# Designing a minibinder against a PTS EIIA type-4 domain-containing protein

The target was a PTS EIIA type-4 domain-containing protein from Erysipelotrichales.

Target sequence: MRRLVIASHERMAEGVKNTLDFITNSSFSVYAVNAYTTQIPLENQLQSVFEEFETEDEIVILTDMLTGSVNQACIPYRNDHVFLMTGFNIPAALEILLYPQDKKLSEKELLRIVETARAQLQLVVSTEELEDE

Starting binder: MREEFESDEERERFLRFFRANLRRILEAMGLSGLTPEALRYIERNDPGLFELIAQIFFRQMGKLGDSEYDRELKAEMREYLSQ

In silico complex, binder last:
Amino acid sequence: MRRLVIASHERMAEGVKNTLDFITNSSFSVYAVNAYTTQIPLENQLQSVFEEFETEDEIVILTDMLTGSVNQACIPYRNDHVFLMTGFNIPAALEILLYPQDKKLSEKELLRIVETARAQLQLVVSTEELEDE
Amino acid sequence: MREEFESDEERERFLRFFRANLRRILEAMGLSGLTPEALRYIERNDPGLFELIAQIFFRQMGKLGDSEYDRELKAEMREYLSQ
């Protein structure tokens, strides 16, 4: 089974999970890890989430930012079927969830998803300003 | 499969194909938990989000396997896009 684990400082992860569940009609296995919101250490929160998974599961971990404790805590979980992507946006998360379920995710495919997701991070500019050039 | 549409015409042709084949595409992707009704709700209320989802499926169509079902769906899509 494909599972998405979203880990963030504070409740950003919960908000992203709620957004994805809304868009996808709660059709997918999405977990939120909200670091620094309780007395439970981040490492224990992650362990509790991963204890629910089967060894054959495909796992993609999405962290809020490249640097910091959240991403660092996720690095040891990486293996041949657990992937870590950082600095994500909603289009990246959607494309992972909507990737054909009978196909295995790969580092190559996830790198392609990163590239298409990067195109969605833009400063919105006026088309009238573009025409003046 | 290309990652982006070549023109507004191609985009609109794919959107028509996508709308007409929601269940088939979802079944081919193994996504039958996500229903055509849910996607139609998004289309009615947020057509921009629907287009993002459609663009994702456009890219994913090339990742379908070699089953007869997958090959037929891909061939129909390509014929539809060619006018």

All structures and outcomes here came from computation, and no affinity was measured.

## The binder's loop and helix 3

The first mutant, G to Q at position 30 and L to N at position 49, was predicted to bind worse than the parent, the best design so far. In the parent, loop residue G30 grazed the target's Q101, and L49 in helix 3 lay against the target's I23. The mutant could not be placed confidently, but polar asparagine may have suited that nonpolar contact poorly.

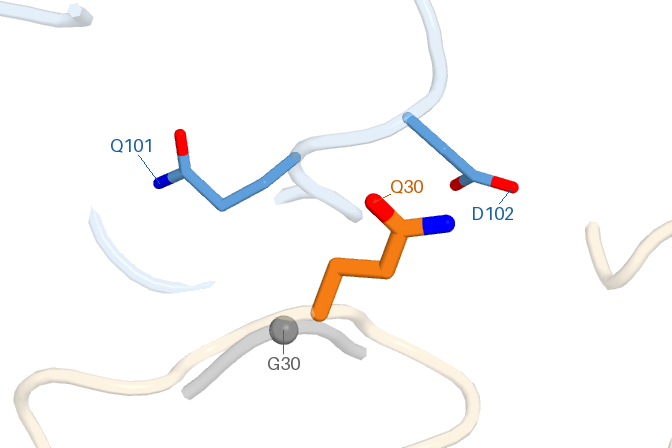
G to Q at position 30 near target Q101 and D102, with the old side chain gray, the new one orange and target residues blue. Here and below, any dashes link polar atoms that lie close in one sampled model; the discussion ignores those that don't recur across predictions.

Replacing G with H at position 33 and Q with I at position 60 was expected to hurt greatly. G33 had hydrogen-bonded through its backbone to target S27, while Q60 in helix 3 rested on target Y99 and P100. No reliable pose emerged, though losing glycine's flexibility could have strained the loop.

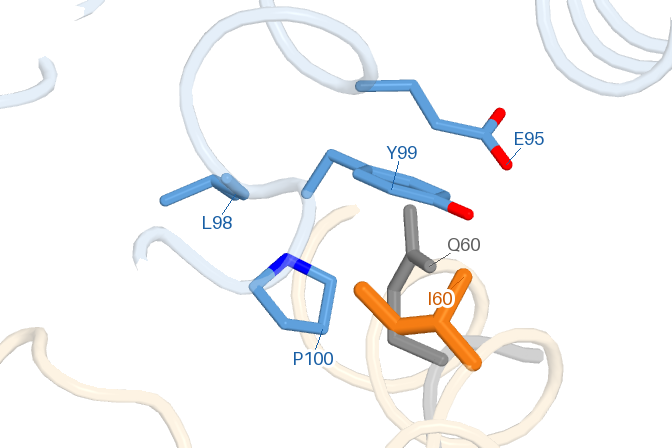
Q to I at position 60, with target E95, L98, Y99 and P100.

L to S at position 31 with L to K at position 52 was predicted to be neutral, so the parent stayed. Serine gave up most of leucine's packing against target F28, L98 and Q101. Lysine traded contact with target P91 for a hydrogen bond to target Q120, perhaps offsetting that loss.

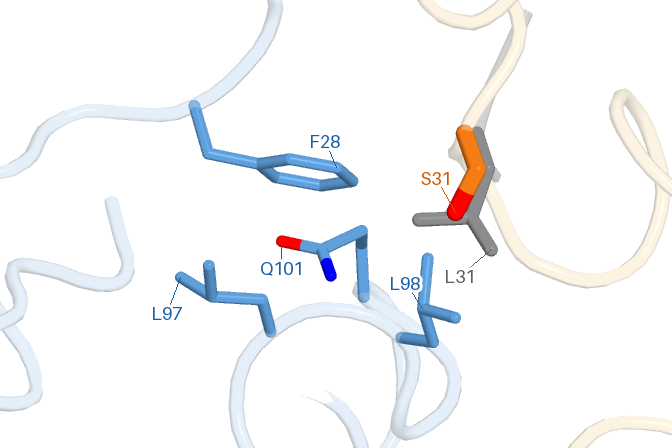
L to S at position 31, with target F28, L97, L98 and Q101.

Predicted affinity decreased sharply with L to N at position 34, F to L at position 57 and Q to S at position 60. The original side chains had covered target T24, L98 and the Y99–P100 pair, respectively. Each replacement offered less nonpolar surface, a possible explanation, although the modelled complex was uncertain.

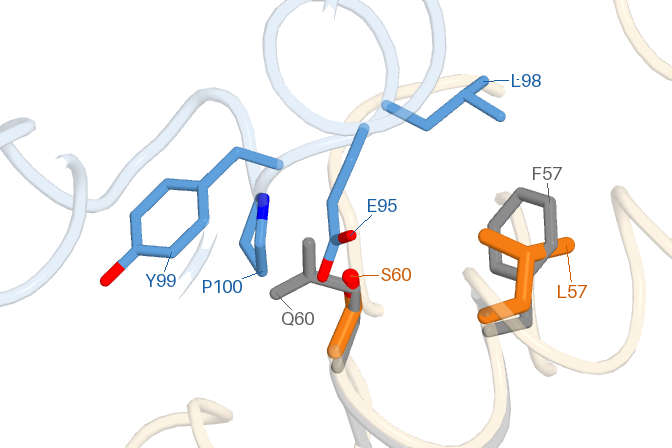
Q to S at position 60 and F to L at position 57, with target E95, L98, Y99 and P100.

## Helices 2 and 3

G to A at position 30 and I to K at position 42 left predicted affinity about unchanged and were not kept. Alanine added packing against target Q101 and D102. In helix 2, lysine preserved the contact with target I23 and hydrogen-bonded to target N25 and the backbone of F22 and I23. Lost contacts at binder L34, L52 and F57 may have cancelled these gains.

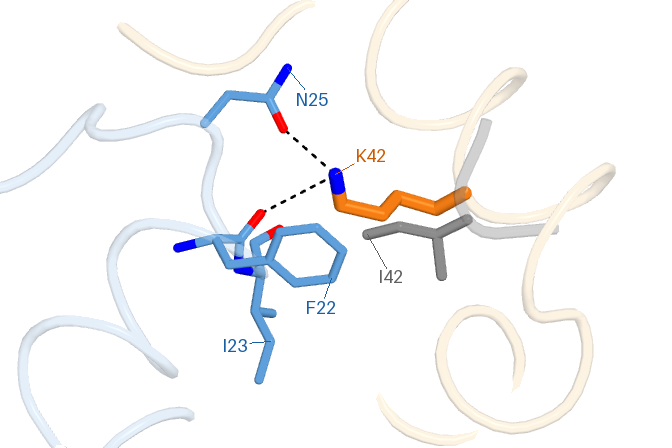
I to K at position 42, with target F22, I23 and N25.

The mutant with I to R at position 53, F to N at position 57 and L to Y at position 64 was predicted to be strongly deleterious. F57 had packed against target L98, while I53 skimmed target I23 and L98, and L64 skimmed target K103. No dependable pose was found; plausibly, arginine and asparagine were too polar for the patch around L98.

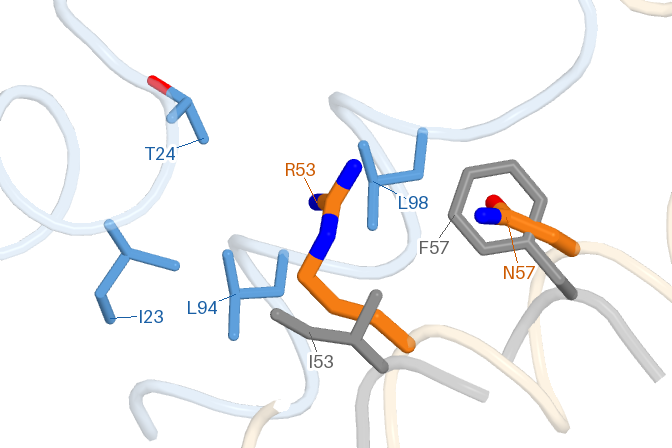
I to R at position 53 and F to N at position 57, overlaid on the parent's pose, with target I23, T24, L94 and L98.

I to L at position 56 plus Q to Y at position 60 was predicted to bind much worse. I56 had nestled against target L94, E95 and L98, one helical turn from Q60. Leucine's different branching or tyrosine's bulk could have spoiled the fit, but the mutant's placement was too uncertain to tell.

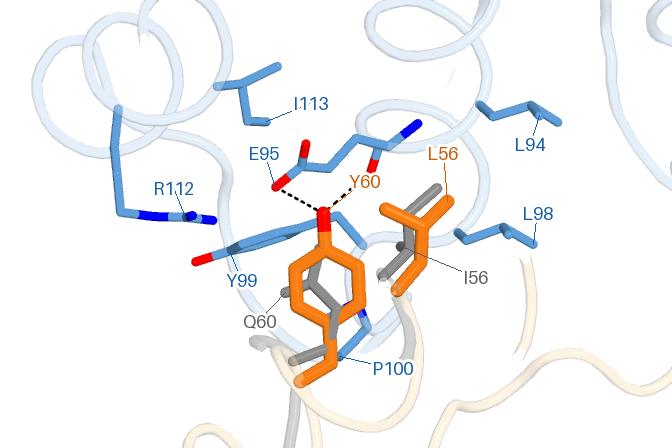
Q to Y at position 60 and I to L at position 56, with target L94, E95, L98, Y99, P100, R112 and I113.

With A to H at position 38 and K to R at position 63, predicted affinity increased greatly, and this mutant became the parent. Like alanine, histidine touched target N25, but it also hydrogen-bonded to the backbone of target F22 and I23. Arginine kept lysine's salt bridge to target E109 and added packing against target P100 and R112, despite the latter's like charge. Binder Y41 also gained contact with target F22. Either replacement could have driven the improvement.

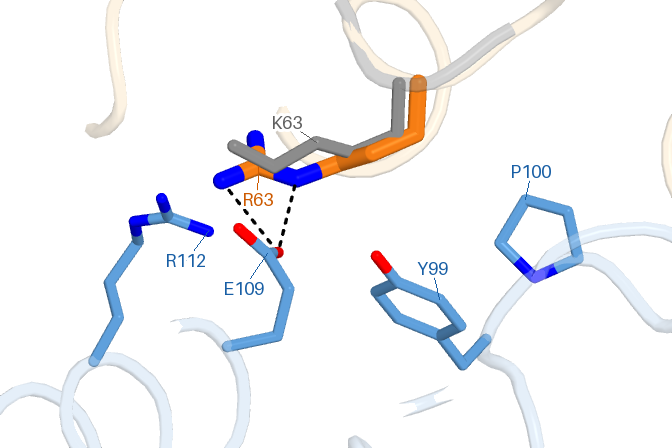
K to R at position 63, with target Y99, P100, E109 and R112.

Combining M to V at position 29, I to T at position 56 and R to K at position 59 was expected to hurt badly. Valine retained the contacts with target P100 and Q101, and lysine the salt bridge to target E95. The smaller, more polar threonine lost target L94, and binder Q60 lost its contacts with target Y99 and the E95 backbone, suggesting a poorer fit along helix 3.

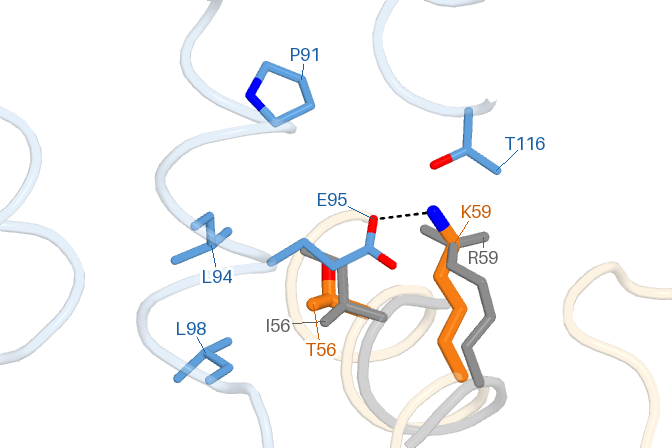
I to T at position 56 and R to K at position 59, with target P91, L94, E95, L98 and T116.

E to D at position 4 and H to L at position 38 were together predicted to be highly deleterious. E4 had only brushed target T116, and aspartate made no lasting contact. Leucine lay against target T24 and N25 but could not reproduce histidine's hydrogen bonds, while binder Y41 and I42 lost target F22 and I23. Position 38 was therefore the likelier cause.

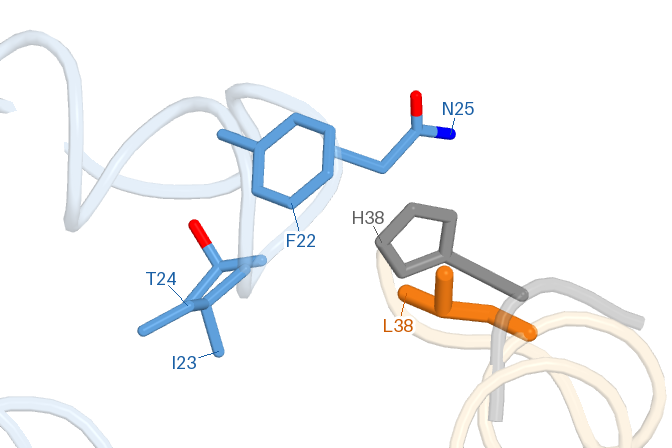
H to L at position 38, with target F22, I23, T24 and N25.

## Helix 1 and its neighbours

Predicted affinity fell steeply for M to H at position 29, H to L at position 38 and L to W at position 49. H29, in helix 1, preserved methionine's contacts, and tryptophan reached target I90 as well as I23. However, the hydrogen bonds from position 38 and the packing of binder Y41 and I42 vanished again, apparently outweighing the added contact.

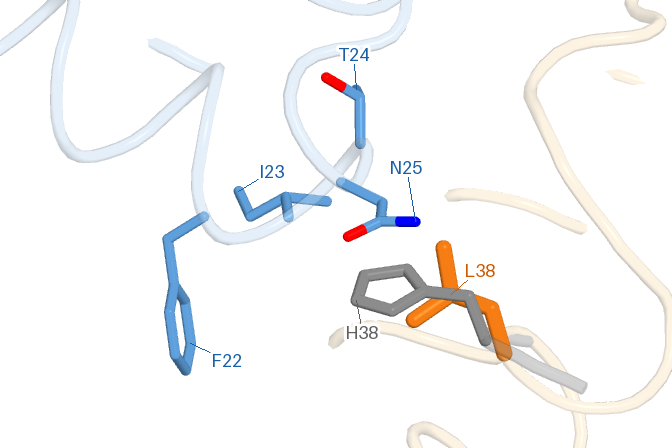
H to L at position 38, with target F22, I23, T24 and N25.

M to F at position 29, P to A at position 36 and S to A at position 82 were predicted to be beneficial and were carried forward. Phenylalanine kept the packing on target P100 and the backbone hydrogen bond to target Q101; positions 36 and 82 had no steady target contact before or after. Binder L64 gained target P100, and L34 gained a backbone hydrogen bond to target N25. An aromatic ring may suit the proline, but the contacts did not single out a cause.

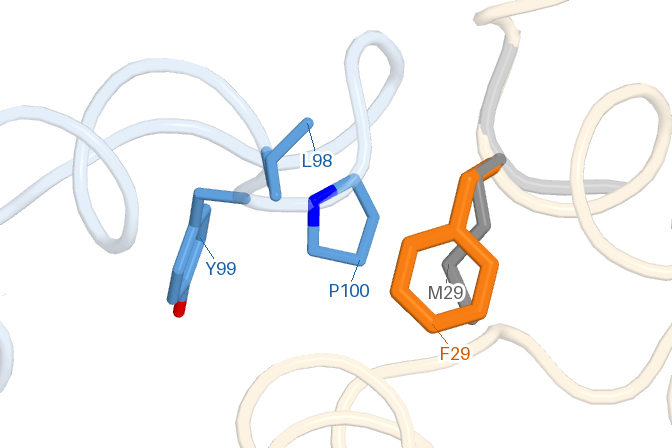
M to F at position 29, with target L98, Y99 and P100.

The mutant carrying F to V at position 29, G to H at position 33 and H to V at position 38 was predicted to bind far worse. It yielded no trustworthy pose. Valine could not supply H38's hydrogen bonds and offered target P100 less surface than F29, while H33 might have disturbed the loop's backbone bond to target N25.

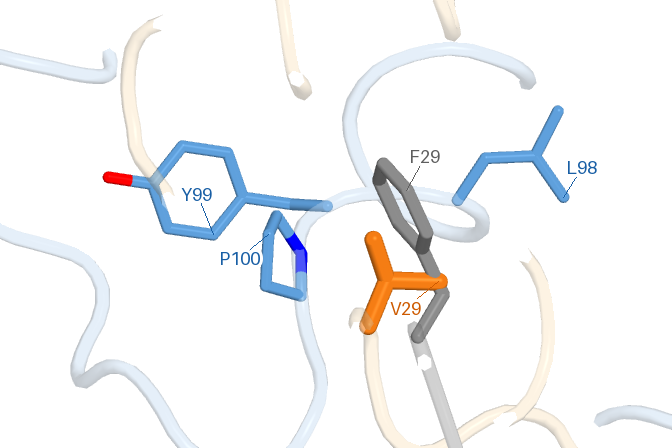
F to V at position 29, with target L98, Y99 and P100.

## The contacts around target N25 and E95

H to L at position 38 together with I to L at position 56 was expected to hurt severely. The replacements removed the side chain bonded to the target's F22–I23 backbone and reshaped the one against target L94, E95 and L98. Without a credible pose, their effects could not be separated.

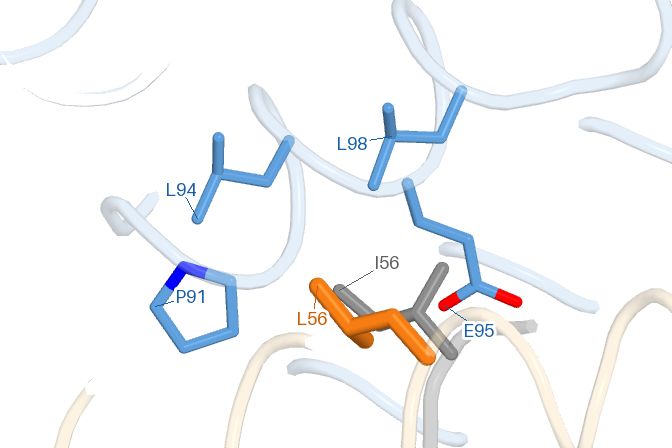
I to L at position 56, with target P91, L94, E95 and L98.

L to I at position 34 and Q to N at position 60 were predicted to bind better, giving a new parent. Isoleucine kept target T24 and N25, adding packing against target F28 and a backbone hydrogen bond to target S27. The shorter asparagine gave up glutamine's packing on target E95, Y99 and P100 but still hydrogen-bonded to E95. A better-seated loop may have contributed.

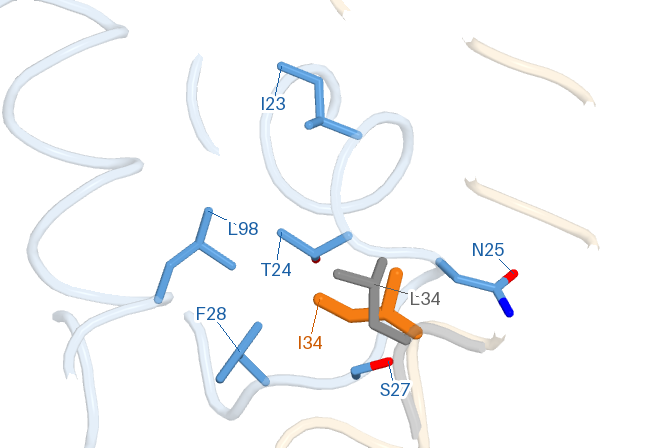
L to I at position 34, with target I23, T24, N25, S27, F28 and L98.

I to L at position 34, N to Y at position 60 and L to E at position 64 caused a large decrease in predicted affinity. Leucine lost target F28 and S27, and glutamate lost target P100. Tyrosine hydrogen-bonded to target E95 and added packing, yet binder F57 and R63 lost packing contacts, possibly through crowding. A new salt bridge between binder D66 and target K103 evidently did not compensate.

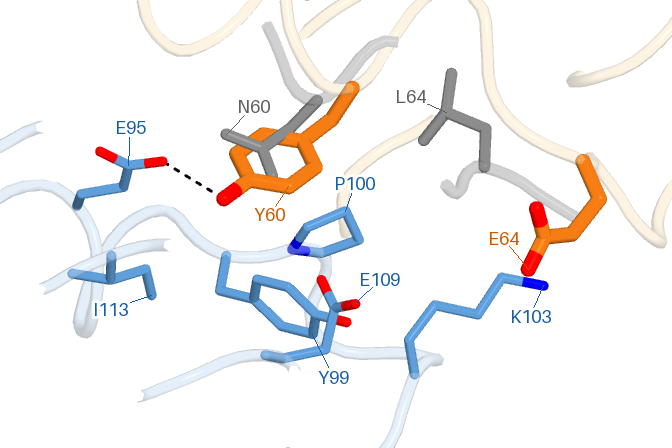
N to Y at position 60 and L to E at position 64, with target E95, Y99, P100, K103, E109 and I113.

## What the target wants

The best design carried F29, I34, A36, H38, N60, R63 and A82, and was predicted to bind far better than the start.

Final binder: MREEFESDEERERFLRFFRANLRRILEAFGLSGITAEHLRYIERNDPGLFELIAQIFFRNMGRLGDSEYDRELKAEMREYLAQ

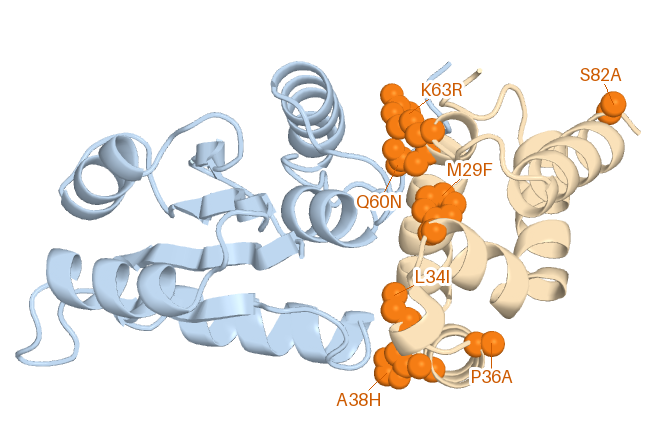
The final complex, with the target pale blue, the binder pale orange and side chains that differ from the start as orange spheres.

The predictions favored nonpolar binder residues over the target's hydrophobic surface: F29 and L64 on P100, I34 on T24 and F28, L49 on I23, and I56 and F57 around L98. Among polar residues, they favored H38 bonded to the target's F22–I23 backbone, R59 and the compact N60 beside target E95, and R63 paired with target E109. G33 and I34 tied the loop to target N25 and S27 through their backbones. Positions 30, 31, 42 and 52 appeared more tolerant.

The predictions disfavored mutants with leucine or valine at 38, histidine at 33, isoleucine, serine or tyrosine at 60, or the replacements tried at 56 and 57. Because every mutant combined replacements, these single-position preferences remained inferences.